The target was phosphohistidine phosphatase from Beijerinckiaceae.

Target sequence: MLRLAILRHAEAVPLTDESDAERELTPTGRDMAERMGRYFHDSGLKPDLALVSPARRAKETFEGLERGAGDTFTVDYLPDLYSADLRTLEDVVAEAPPDAKFLLLVGHNPGLAELALVLAGRGNKSELARMRGHFPAPALAVIDFDVDTWRKARRGDGQLEHFVTRHVLAK

Starting minibinder sequence: SLPGLEEWRRRRFERTVRQLEEFERSSAGSPEERRARQRRLVLRLANMVWGPAEYVRVRAEHIDDPRALAELAEEVIRAYYA

Structure prediction before any mutation:
Amino acid sequence: MLRLAILRHAEAVPLTDESDAERELTPTGRDMAERMGRYFHDSGLKPDLALVSPARRAKETFEGLERGAGDTFTVDYLPDLYSADLRTLEDVVAEAPPDAKFLLLVGHNPGLAELALVLAGRGNKSELARMRGHFPAPALAVIDFDVDTWRKARRGDGQLEHFVTRHVLAK
Amino acid sequence: SLPGLEEWRRRRFERTVRQLEEFERSSAGSPEERRARQRRLVLRLANMVWGPAEYVRVRAEHIDDPRALAELAEEVIRAYYA
Repeated sequence: MLRLAILRHAEAVPLTDESDAERELTPTGRDMAERMGRYFHDSGLKPDLALVSPARRAKETFEGLERGAGDTFTVDYLPDLYSADLRTLEDVVAEAPPDAKFLLLVGHNPGLAELALVLAGRGNKSELARMRGHFPAPALAVIDFDVDTWRKARRGDGQLEHFVTRHVLAK
Repeated sequence: SLPGLEEWRRRRFERTVRQLEEFERSSAGSPEERRARQRRLVLRLANMVWGPAEYVRVRAEHIDDPRALAELAEEVIRAYYA
């Protein structure tokens, strides 16, 4: 059993004359990142390894998640995750260490939404439909695979176990 | 901590170095595609050695000069094995 959590970064300030990579979270985005961390704590979600885009908004989302969870997680920052397309994301997952039984990705749309949709072949039908409809900032998809290495986690093989958006976090 | 995480990190670094060497031996792709691939490989190396703050700084400066990217790669590789 392997578990993949796909987390789109929380709400960030709009692009200005400065670099896109330097865009920070909004105050609402920081609050939602911490609420996502509380959701991880309350649901018993404990990643073995987090792979995080080095963009400031993704880094801040992950740090807020750690604060809300009251925990710290092993993390690597991967430039490949910055605005990654679907193929790049699939390669990152396939090459993940097999000892990371619960892998967290923190990154960007549209790639993360596409990854979640192609991997999750099974799950609650209303949750799958909701995920097809939108993958906002933030959104979390937790997908389980009945395999022993990440190279075996293929399209359609995943079971969607959680789909968490701002609506869920507000409750 | 994960058993084998350091070996996994080392394999990623070494594979990226091999990919950069292969890029340097090839002329495939448009000039724009080649610049993008070179920058991606070099920034991956820089992030592995100096962390995400250096990645963001280098990205913000929009380094597009192939020679400057090659020199940065040599510096990063030297720092990794020092």

None of these binders was made or assayed, so every structure and every effect on binding is a prediction.

## Step 1: R44Y

R44Y, in the binder's second helix, was predicted to be harmful, and the starting sequence remained the working design. R44 had formed a salt bridge with target D80, an interaction that a neutral tyrosine cannot supply. The variant could not be placed reliably on the target, so the lost charge pair was only a likely explanation.

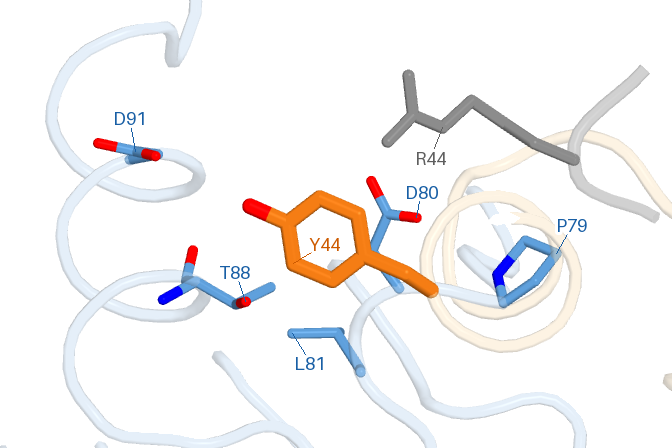
R44Y laid onto the earlier pose near target P79, D80 and L81, with the old side chain gray, the new one orange and target residues blue. These views use one predicted model apiece and draw its polar contacts as dashes; a bond that most other predictions lack is treated as absent in the text.

## Step 2: E24G

E24G, in the first helix, was expected to enhance affinity greatly and entered the working design. Neither glutamate nor glycine kept any contact with the target here. Farther along the helix, however, binder W8 gained packing against target D76 and L78, and binder R9 against D76. The benefit may have come from a change in how the helix was seated, although the contacts did not reveal how glycine would cause it.

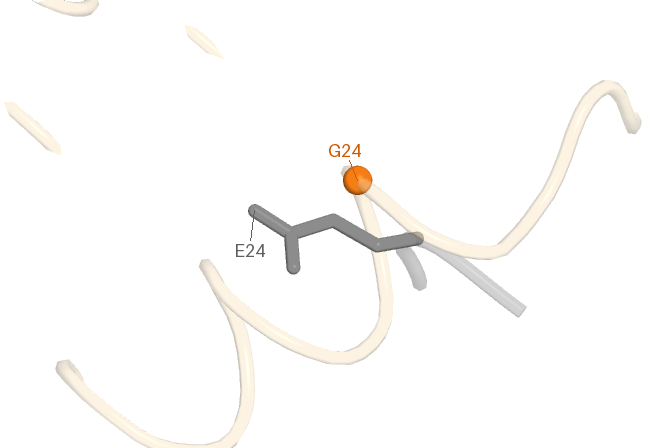
E24G, with no target residue near enough to draw.

## Step 3: L2R

The mutation L2R, in the binder's N-terminal loop, scored far below the working design and was discarded. Leucine had rested against target L49, P97, D99 and A100. Arginine instead engaged target D48 through a salt bridge, packing and a hydrogen bond to its backbone. Binder P3 also lost target D99, and binder W8 lost target L78. The new polar interactions apparently could not replace a nonpolar side chain fitted into this patch.

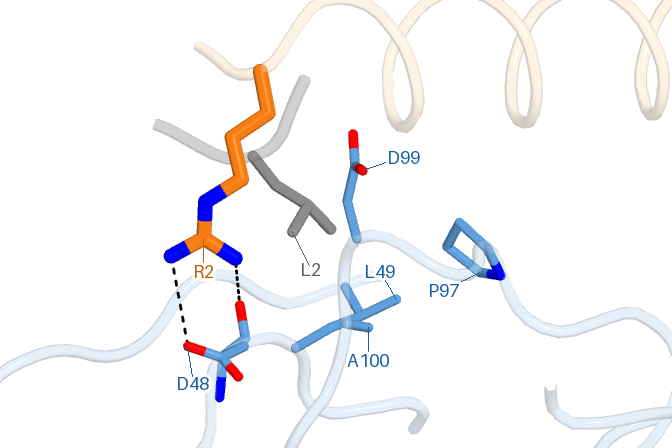
L2R among target D48, L49, P97, D99 and A100.

## Step 4: L5I

L5I, early in the first helix, was computed to be strongly unfavorable, and leucine was retained. Isoleucine preserved the contact with target L49 and added P97, while binder G4 and R9 gained hydrogen bonds to target D99 and V75, respectively. But binder L2 came away from target L49 and A100, and binder P3 from D99. Isoleucine branches closer to the backbone than leucine, which may have displaced the neighboring loop.

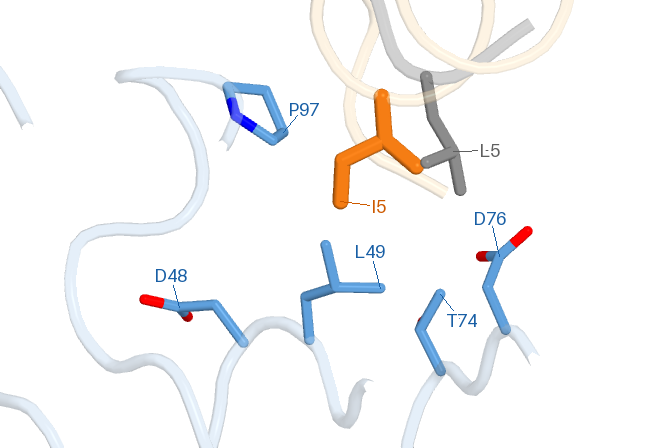
L5I with target L49, D76 and P97.

## Step 5: A60I

With A60I in the third helix, the design was much less likely to bind, by the model, so alanine stayed. A60 had only grazed target S19 and E22, and isoleucine found no lasting partner. Elsewhere, binder W8 lost its packing against target D76 and L78, and binder N47 its hydrogen bond to target Y77. These losses suggested that added bulk at the edge had shifted the wider interface.

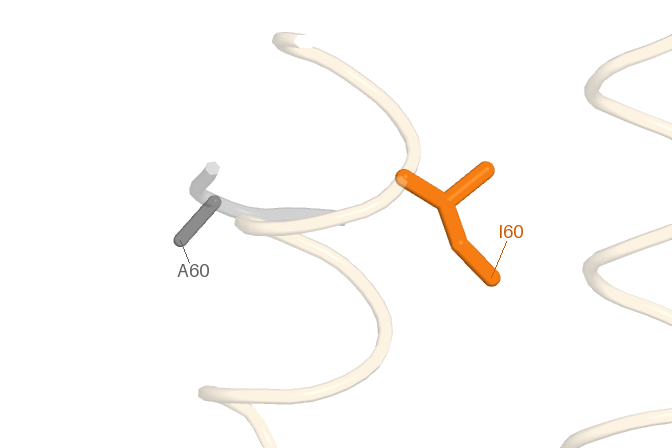
A60I, with the old binder laid onto the new pose and no target residue in range.

## Step 6: Y55Q

Y55Q, also in the third helix, was predicted to be very harmful and was not kept. The tyrosine had lain against target P54 and P79. Aromatic rings pack well against proline, and a flexible amide probably offered a poor substitute for that flat surface. No dependable arrangement of the complex emerged for the variant, leaving its contacts unknown.

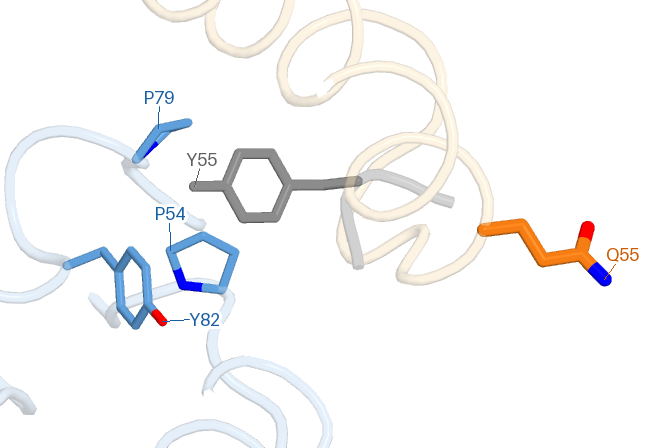
Y55Q superimposed on the earlier pose, beside target P54, P79 and Y82.

## Step 7: N47Q

A large reduction in affinity was expected from N47Q in the second helix, and the working design was unchanged. Like asparagine, glutamine hydrogen-bonded to the backbone of target Y77 and packed against Y77 and P79. The losses lay elsewhere: binder W8 left target D76 and L78, and binder V56 left target A21. Keeping the same hydrogen bond with a longer side chain may have pushed the surrounding surfaces out of register.

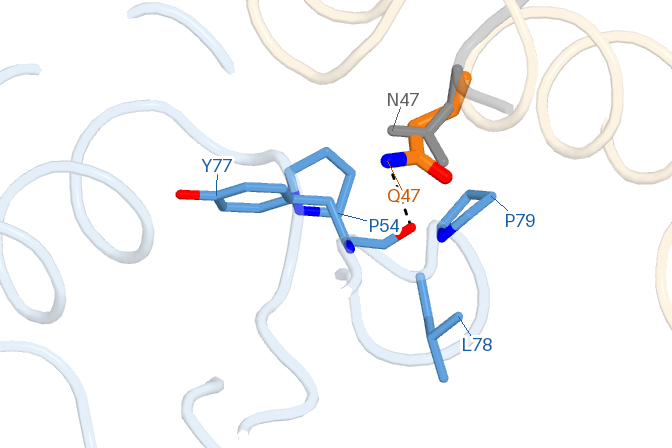
N47Q facing target P54, Y77, L78 and P79.

## Step 8: R59V

R59V, in the third helix, scored far below the working design and was set aside. Arginine had packed against target Y82, whereas valine merely brushed target S19 and A21. Binder V56 also lost its contact with A21. Arginine's long chain and flat charged group suit an aromatic neighbor, and valine presumably lacked the reach.

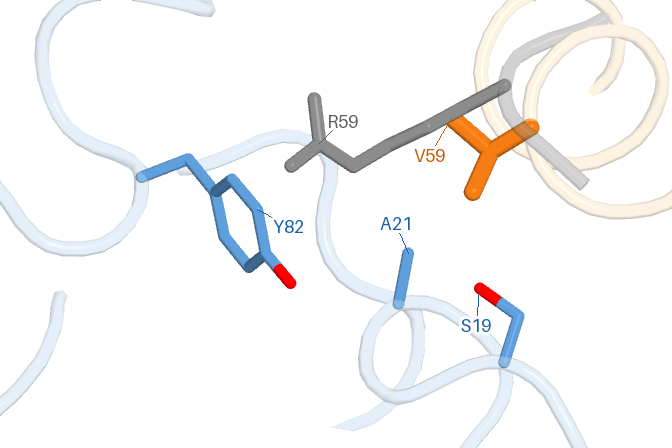
R59V near target S19, A21 and Y82.

## Step 9: A53D

The third-helix mutation A53D was computed to be favorable and joined E24G in the working design. Alanine had no persistent contact with the target, but aspartate formed a salt bridge with target K59. The gain plausibly came from adding a complementary charge at an unused position without sacrificing existing contacts.

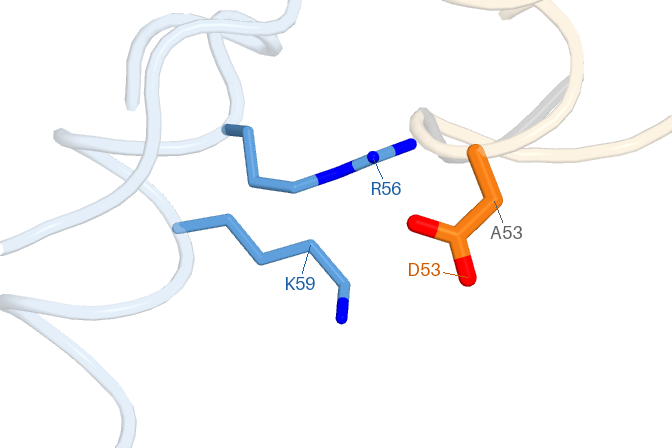
A53D beside target R56 and K59.

## Step 10: W8M

W8M, in the first helix, was expected to reduce affinity sharply and was rejected. Tryptophan had spanned target D76, L78 and P97 while hydrogen-bonding to the backbone of target E95. Methionine kept only P97. Target D99 gained a hydrogen bond from the backbone of binder G4 but lost its packing with binder P3. Methionine has neither the broad ring nor the NH donor of tryptophan, and both deficits may have mattered.

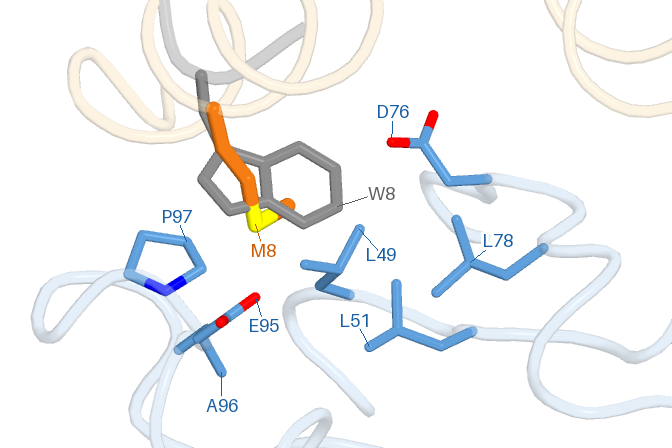
W8M among target D76, L78, E95 and P97.

## Step 11: R12V

By the model, R12V made binding far less likely, so arginine remained at this first-helix position. R12 had reached target L78, and valine held no target contact. Although valine is hydrophobic, it was apparently too short to meet that leucine. Its weaker preference for helices may have added to the cost.

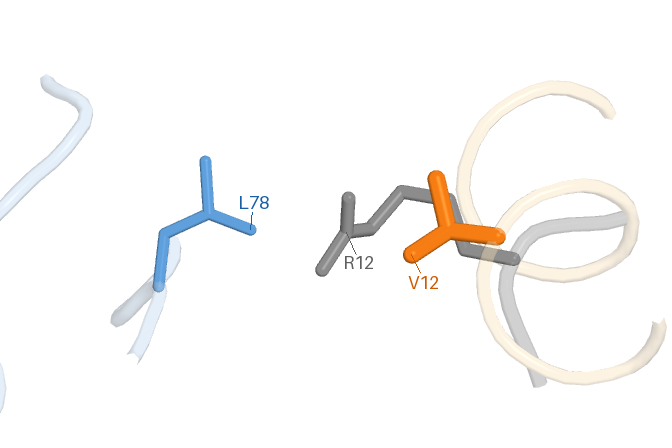
R12V opposite target L78.

## Step 12: V56Q

V56Q, in the third helix, was computed to be highly unfavorable and was dropped. Valine had sat against target A21 and E22. Glutamine kept A21, lost E22 and hydrogen-bonded to the backbone of target P54, while binder L2 picked up target D48. An amide must shed water to enter an interface, and the new bond perhaps failed to repay both that cost and the lost packing.

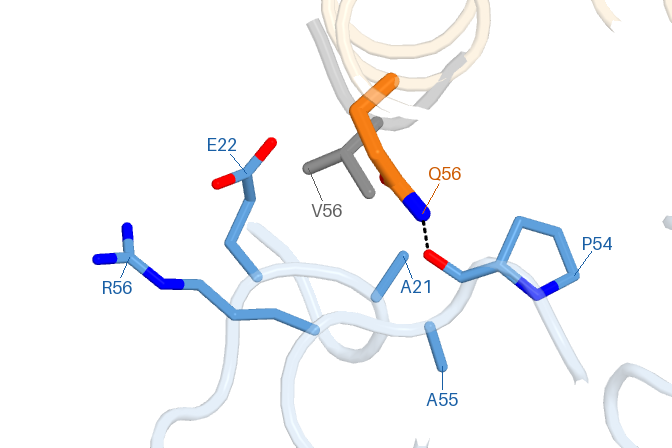
V56Q with target A21, E22 and P54.

## Step 13: R9N

The first-helix mutation R9N was predicted to be severely harmful, and arginine was kept. R9 had both packed against target D76 and formed a salt bridge with it, whereas asparagine offered only a hydrogen bond. Binder W8 also lost D76, and binder P3 lost target D99. A short, neutral partner for the aspartate seemed inadequate in place of a long, charged one.

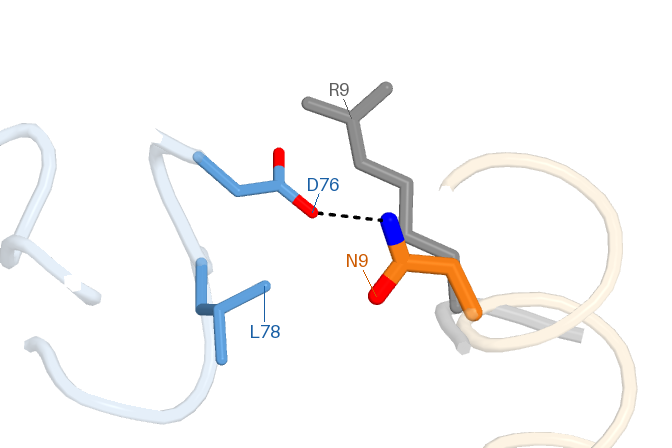
R9N near target D76 and L78, with the old binder laid onto the new pose.

## Step 14: P3V

P3V, in the N-terminal loop, scored below the working design and was not carried forward. Proline's packing against target D99 gave way to backbone hydrogen bonds from binder V3 and G4 to the same residue, and binder L2 gained contact with target D48. Proline restricts backbone motion, so the price of ordering a more flexible loop may have outweighed these additions.

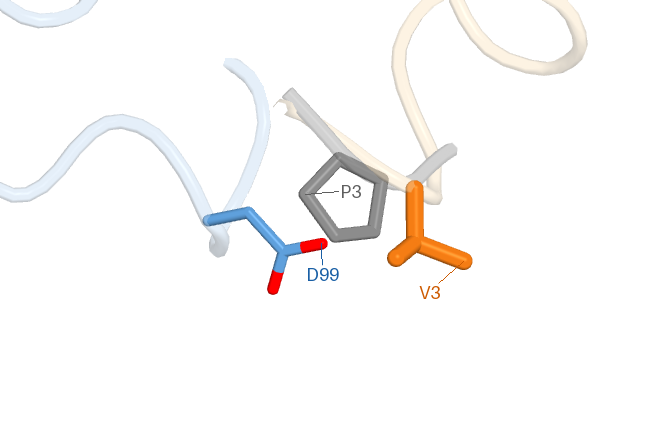
P3V next to target D99.

## Step 15: A46V

A46V, in the second helix, was predicted to be helpful and was adopted. Neither alanine nor valine touched the target consistently, so the contacts did not explain the improvement. Better packing within the binder was one possibility.

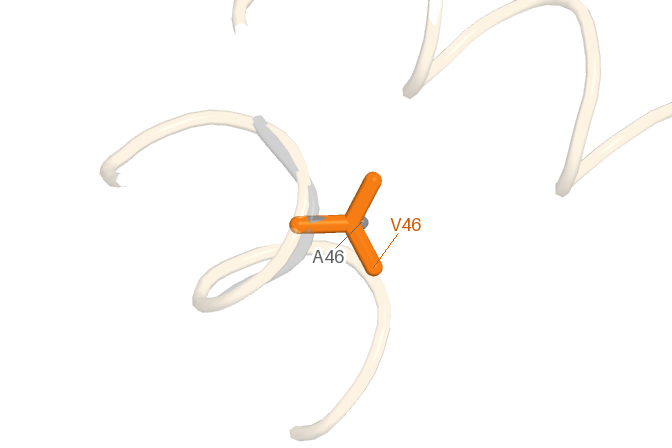
A46V, with no target residue close enough to show.

## The resulting design

The best design combined E24G, A46V and A53D, and its predicted binding was far better than that of the start.

Final sequence: SLPGLEEWRRRRFERTVRQLEEFGRSSAGSPEERRARQRRLVLRLVNMVWGPDEYVRVRAEHIDDPRALAELAEEVIRAYYA

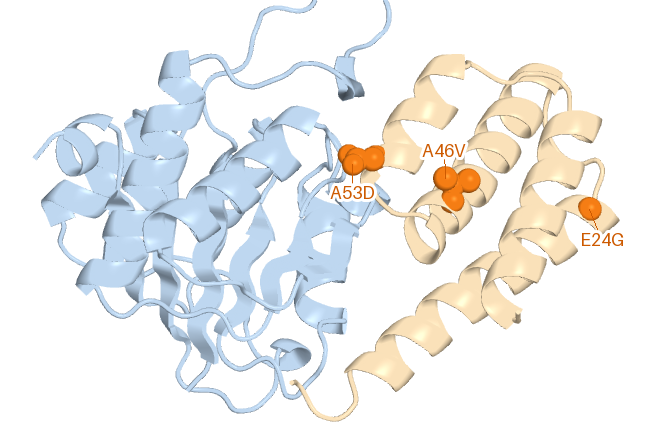
The final complex, with the target pale blue, the binder pale orange and the mutations E24G, A46V and A53D as orange spheres.

The predictions favored a binder that met this target's acidic residues with arginines: binder R9 at target D76, R12 and R44 at D80, and R15, which was never varied, at E95. In the reverse pairing, binder D53 complemented target K59.

They also favored closely fitted shapes. Binder L2 and L5 supplied leucines against target L49, with a rigid P3 between them, and W8 supplied a broad ring and a hydrogen-bond donor. Elsewhere, the preferred binder residues were a short amide, N47, at the backbone of target Y77; an aromatic, Y55, against target P54 and P79; a compact nonpolar V56 beside target A21 and E22; and a long R59 against target Y82. Away from direct contact, binder G24 and V46 were preferred for reasons that remained unclear.

The changes to avoid, by these predictions, were replacing interface arginines or aromatics, loosening the N-terminal loop, adding bulk at binder position 60, and trading fitted packing for new polar contacts. Even the conservative L5I and N47Q were strongly disfavored, each keeping its own contacts while others were lost.